The target is a response regulator from Pedobacter.

Target sequence: MPKHISSTPKIFILDDDHDILNSLTELFKSENFRVSSATDACNLYERLDEFGPDLLLLDVVLKVDNGNRICEELKADSRYSHIPIILMSAIYNFHRQTSSSPVFADDYIDKPFSNDEILEKVLTLLRQD

Starting minibinder: PRYQRRPEDADNYSEEELREVLEYGIRILANEPFSTPELRMDLFNAIIDLTVMLKAIRDSPEDAERYRARAREAARGLLAVLARWANQ

The two are predicted to dock like this:
């Protein structure tokens, strides 16, 4: 029987930019992750239930959705509140403005970012488990 | 006068007026103090809501009128948060 290893880390990426999705998918597959991605939040809860990610990368500005509100909703739902979330943002400096900056996500990263920056943040959050 | 736009003023905003109120909201978030982190979070979310709708208008011209209606709703929410900020 071939090995079916389920311990491989799983990452879900939600971003409406196809170039970013392709780049992140290539990065995380090369790092031995299972990757699932979407360009919108349609059926997000069903997709999360089916895929069972260990971490979520979530764009703040999506096609028709506010990714920060999605993060708030997921963190408020006991079914999903355990999933670490990194928010990706091109909105300059809003999460860094002061010590009173809103923080529901486990981490933030500003666009543009390097492969090393996002990989380090992901691995850090997965090790804390 | 510190604040002259009411939330209902957004109901008939042009795309230029929507962009102007967005830019104002961003300037307030970046440069002004807030009495509570909750008020700052509400402004942050209102900015994102309007940003998303303006992007949708640009990216989906076949649906732009529907997205303009939603952008005006988002701008109404942004103006409401700005009014709360002005009265803090």

All structures and outcomes here came from computer prediction, and none was measured in an assay.

Step 1 made D49->M and R70->H in the starting design, our baseline, and by the model's reckoning gave a far weaker binder. Binder D49, on helix 3, had formed a hydrogen bond with target N66 and a salt bridge with target R69. Methionine could replace neither and only grazed target V64 and N66. Binder R70, on helix 4, gave up just a faint touch on V64, so the lost aspartate was the likelier cause.

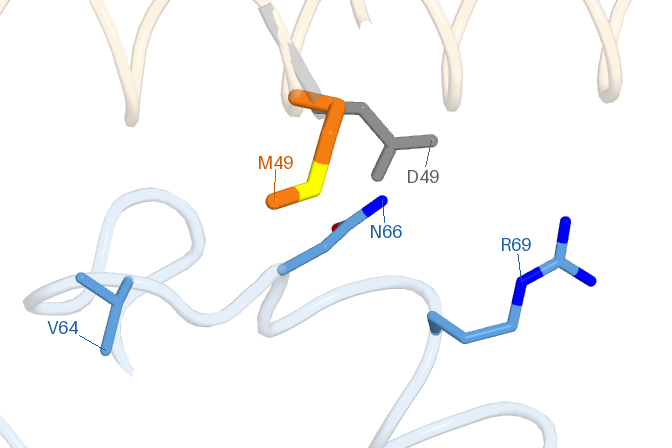
D49->M beside target V64, N66 and R69, with the old side chain gray, the new one orange and the target's residues blue. Dashes in these pictures mark polar contacts in a single prediction; the discussion ignores those that don't recur across predictions.

Step 2 paired I48->R with M53->W, and the predicted interface was far worse. Both binder residues had made nonpolar contacts, I48 with target V60 and N66, and M53 with target V64. The variant could not be placed reliably on the target. A buried charge or an oversized ring might each have been responsible.

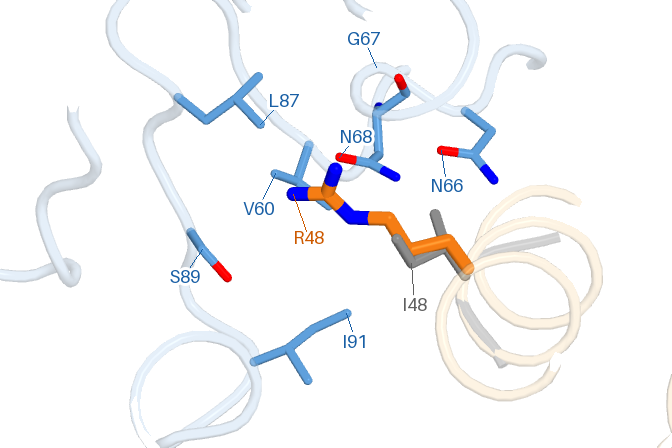
I48->R, laid onto the earlier design's pose, near target V60, N66, N68 and I91.

In step 3, R40->K and M53->I were expected to lower affinity. Binder R40 had rested against target Q97, whereas the shorter lysine only brushed target R96 and Q97. Isoleucine kept methionine's contact with target V64. These modest changes did not clearly explain the decline.

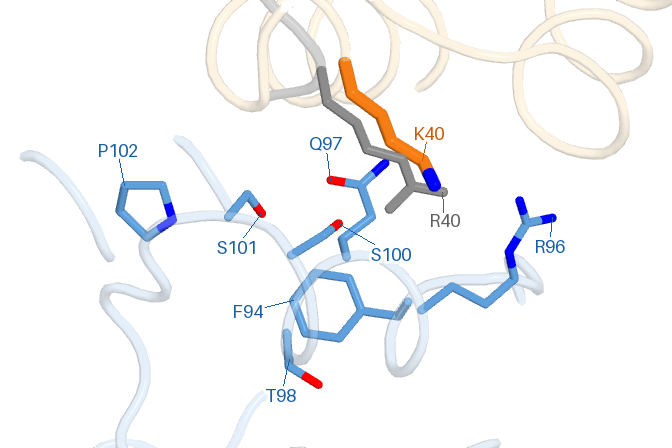
R40->K near target R96, Q97 and T98.

Step 4, F44->V with D49->L, likely bound far worse than the baseline, and the model found no dependable arrangement for the pair of proteins. Binder F44 had lain against target N68 and F94, a span probably too wide for valine. Leucine resembled aspartate in shape but could offer no polar bonds to target N66 or R69.

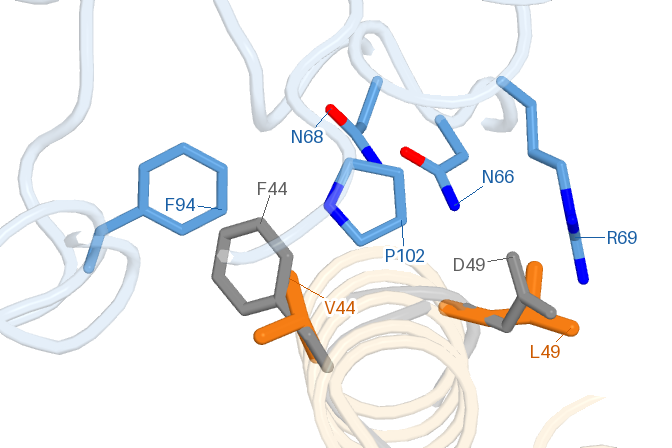
F44->V and D49->L with target N66, N68, R69 and F94.

Step 5 introduced F44->A and M53->L, making a weaker binder in the model. Alanine still met target F94 but lost N68, and leucine had no steady hold on target V64. Elsewhere, binder A30 gained contact with target Y92 and a backbone hydrogen bond to R96, while binder I48 reached target F94. This suggested that the binder had shifted without recovering what it lost.

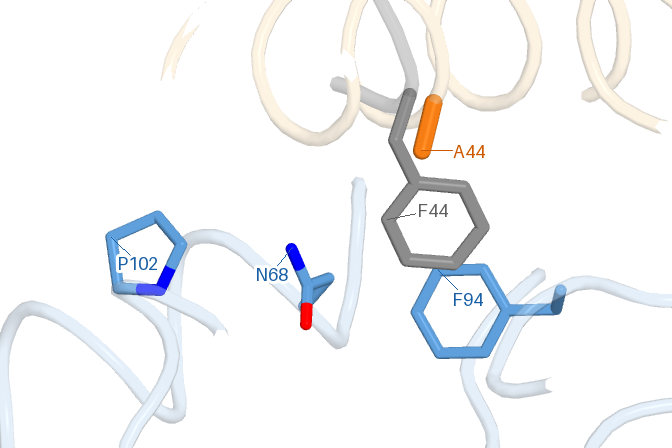
F44->A beside target N68 and F94.

With P37->H and D49->Y in step 6, predicted binding was far worse, and the binder's placement became uncertain. Binder P37 had only skimmed target S100. Removing D49's bonding to target N66 and R69 was the stronger suspect, given steps 1 and 4, although each of those also carried another mutation.

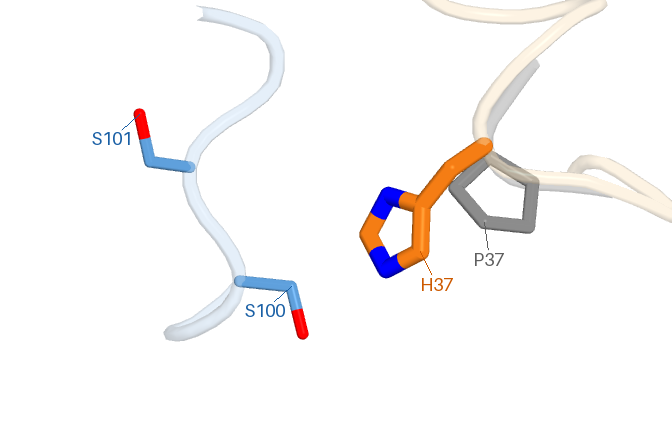
P37->H near target S100 and S101.

Step 7 combined L29->I and V52->Y, which were expected to reduce affinity sharply. Binder L29, on helix 2, had been in marginal contact with target F94 and Q97, while binder V52 had nestled against the target loop at V61, V64 and D65. No trustworthy complex emerged, plausibly because tyrosine needed more room than that loop allowed.

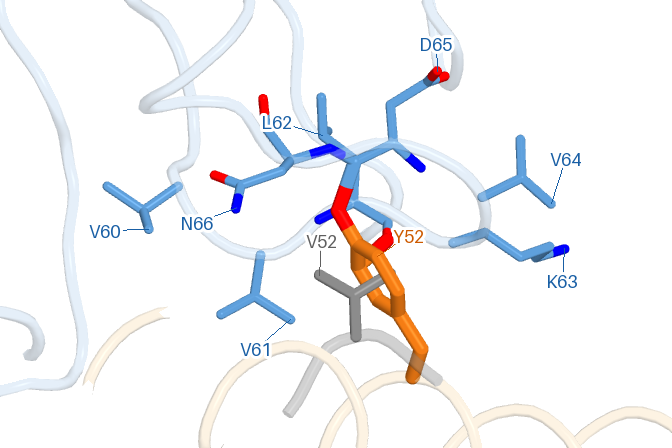
V52->Y against the target loop from V60 to N66.

In step 8, I26->Y and T51->Y gave an interface likely about equal to the baseline's. Binder position 26 made no consistent target contact with either residue, and Y51 leaned on target V61 just as threonine had. Position 51 apparently had room for a ring, but the mutations were not kept.

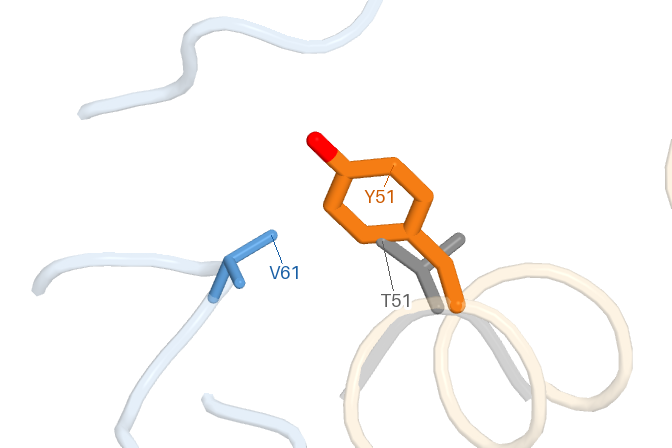
T51->Y beside target V61.

Step 9 made E38->Y and R40->E, and the model judged this variant a stronger binder, so it became the baseline. Neither residue at binder position 38 touched the target steadily, and E40 traded arginine's packing on target Q97 for a light touch on Q97 and T98. The contacts did not explain the gain. Charge reversal near target R96 might have helped, but no salt bridge appeared and neither mutation was tested alone.

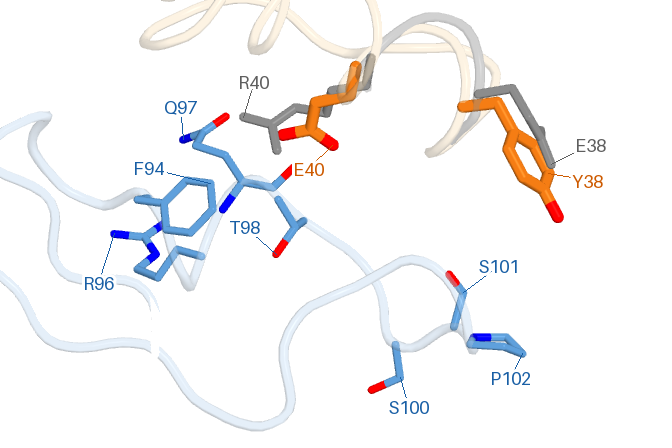
R40->E and E38->Y near target R96, Q97, T98 and S100.

For E40->Q with M41->E in step 10, predicted binding was about the same, and the baseline stood. Binder Q40 lost the faint contacts with target Q97 and T98. Binder E41 kept methionine's packing on target F104 and added a hydrogen bond to N68, while binder F44 picked up target H95. However, E41 also sat close to target E72, and repulsion between the two acids may have cancelled any benefit.

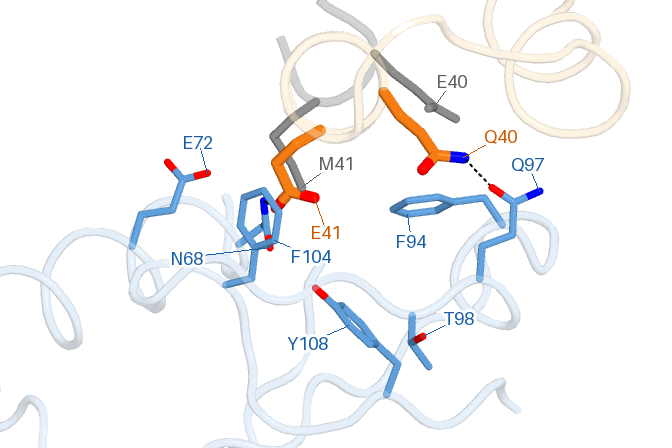
M41->E and E40->Q with target N68, E72, Q97, T98 and F104.

In step 11, N45->H and V52->W were expected to weaken binding greatly, and the model could not settle on a complex. Binder N45 had been a polar hub, hydrogen bonding to target N66, N68 and E72, with a backbone bond at N66 and packing against R69. Histidine probably could not reproduce that geometry, and tryptophan again put a large ring in valine's close quarters.

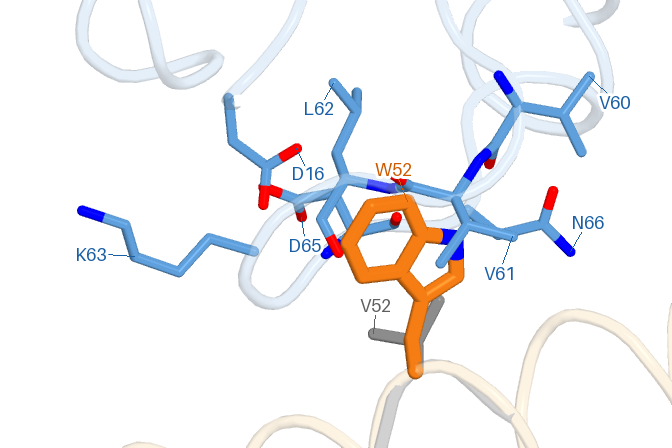
V52->W, laid onto the earlier design's pose, near target V60, V61, K63 and D65.

Step 12, A46->G with A56->P, yielded a likely poorer interface. Binder position 46 had no regular target contact before or after. Proline lost alanine's slight touch on target K63, while binder I47 gained contact with target I91. Since glycine and proline both tend to destabilize helices, the cost may have come from disturbing helix 3, which carried most of the interface.

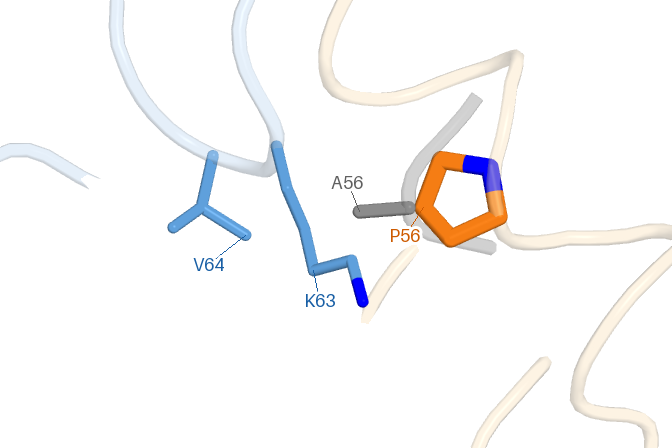
A56->P near target K63 and V64.

Step 13 brought F44->W and N45->E, a far weaker binder by the model's estimate. In this baseline, binder F44 contacted target N68, I91 and F94. Tryptophan kept N68 but exchanged the two hydrophobic partners for target V60, N93 and Y108. Binder E45 retained bonds to target N66 and N68 and gained a salt bridge with R69, yet it now faced E72 with a like charge instead of a hydrogen bond. Either the displaced ring or the repulsion could have outweighed the new contacts.

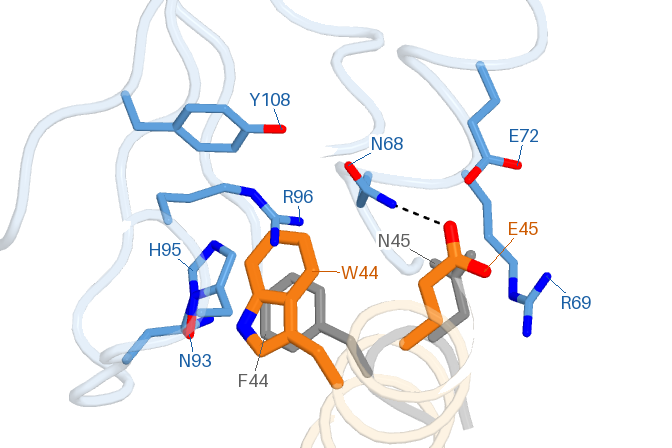
F44->W and N45->E with target N68, R69, E72, N93 and Y108.

With F44->L and A56->L in step 14, the modelled interface bound far worse. Binder L44 reached target F94 but no longer N68 or I91. Binder L56 pressed on target K63 and V64, where alanine had merely grazed K63. Meanwhile, binder M53 and Y67 lost target V64, and binder V52 lost target D65. The larger residue at 56 may have pushed the loop away, compounding the loss of the ring.

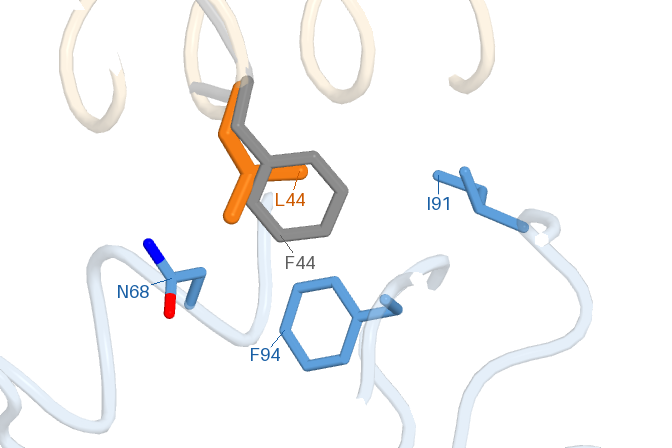
F44->L beside target N68, I91 and F94.

In step 15, N45->H and I48->Q were expected to lower affinity steeply, and no reliable binding position was found. Histidine again replaced the binder asparagine that linked target N66, N68 and E72. Glutamine put a polar group where binder I48 had packed against target V60 and N66. Both changes plausibly harmed the center of the interface.

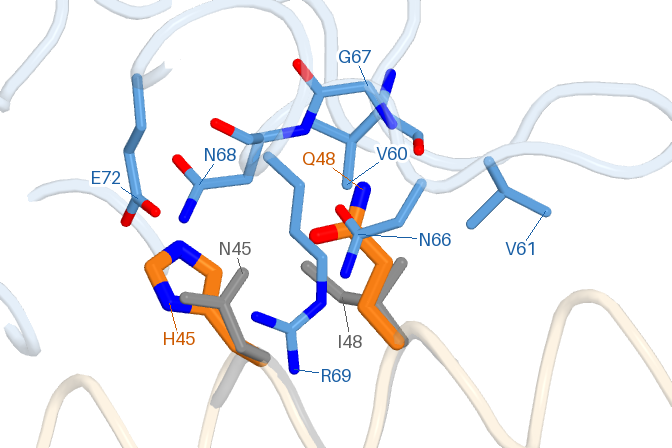
I48->Q and N45->H, laid onto the earlier design's pose, near target V60, N66, N68, R69 and E72.

Step 16 made M41->N and L79->F, likely improving on the baseline, and both were kept. Binder M41 had packed on target F104. Asparagine preserved that contact, added V103 and hydrogen bonded to both N68 and E72, while binder Y38 also came to rest on target V103. Unlike the glutamate of step 10, a neutral amide could donate a hydrogen bond to E72. Binder position 79 had no steady target contact either way, so N41 was the likelier contributor, though it was not tested alone.

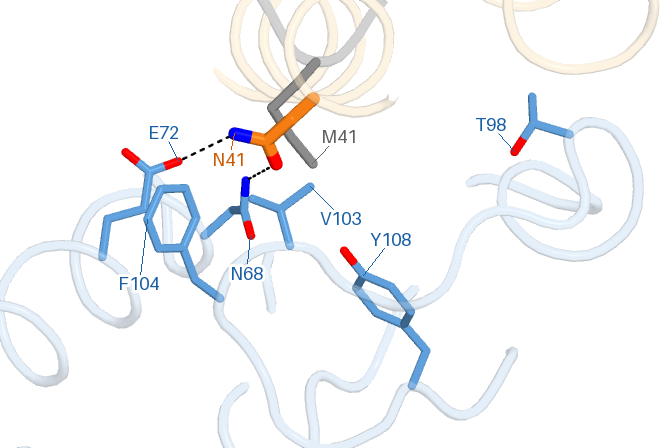
M41->N with target N68, E72, V103 and F104.

The best design overall carried E38->Y, R40->E, M41->N and L79->F. It was predicted to bind far better than the start, with a confidently modelled interface.

Final sequence: PRYQRRPEDADNYSEEELREVLEYGIRILANEPFSTPYLENDLFNAIIDLTVMLKAIRDSPEDAERYRARAREAARGLFAVLARWANQ

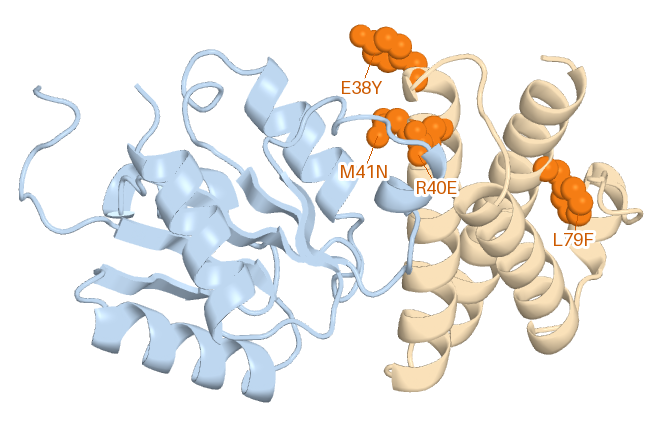
The whole final complex, with the target pale blue, the binder pale orange and side chains that differ from the start as orange spheres.

For this target, the predictions favored an intact helix 3 with polar and hydrophobic side chains closely matched to their partners. The polar core used neutral amides at binder 41 and 45 to bond with target N68 and E72, with N45 also engaging N66. Aspartate at binder 49 paired with target N66 and R69. For packing, the predictions favored phenylalanine at binder 44 against target V60, N68, I91 and F94, isoleucine at 48 against V60, and compact valine at 52 against V61 and V64. Around these, binder Y38 met target V103, I47 met I91, M53 and Y67 covered V64, and K55 formed a salt bridge with D16. Binder position 51 accepted either threonine or tyrosine beside target V61.

Because mutations came in pairs, the warnings remain inferences. The predictions disfavored replacing F44, N45 or D49, putting polar side chains at 48 or large rings at 52, and introducing helix breakers or extra bulk at 56. Close to target E72, they favored a neutral hydrogen bond donor over another acid.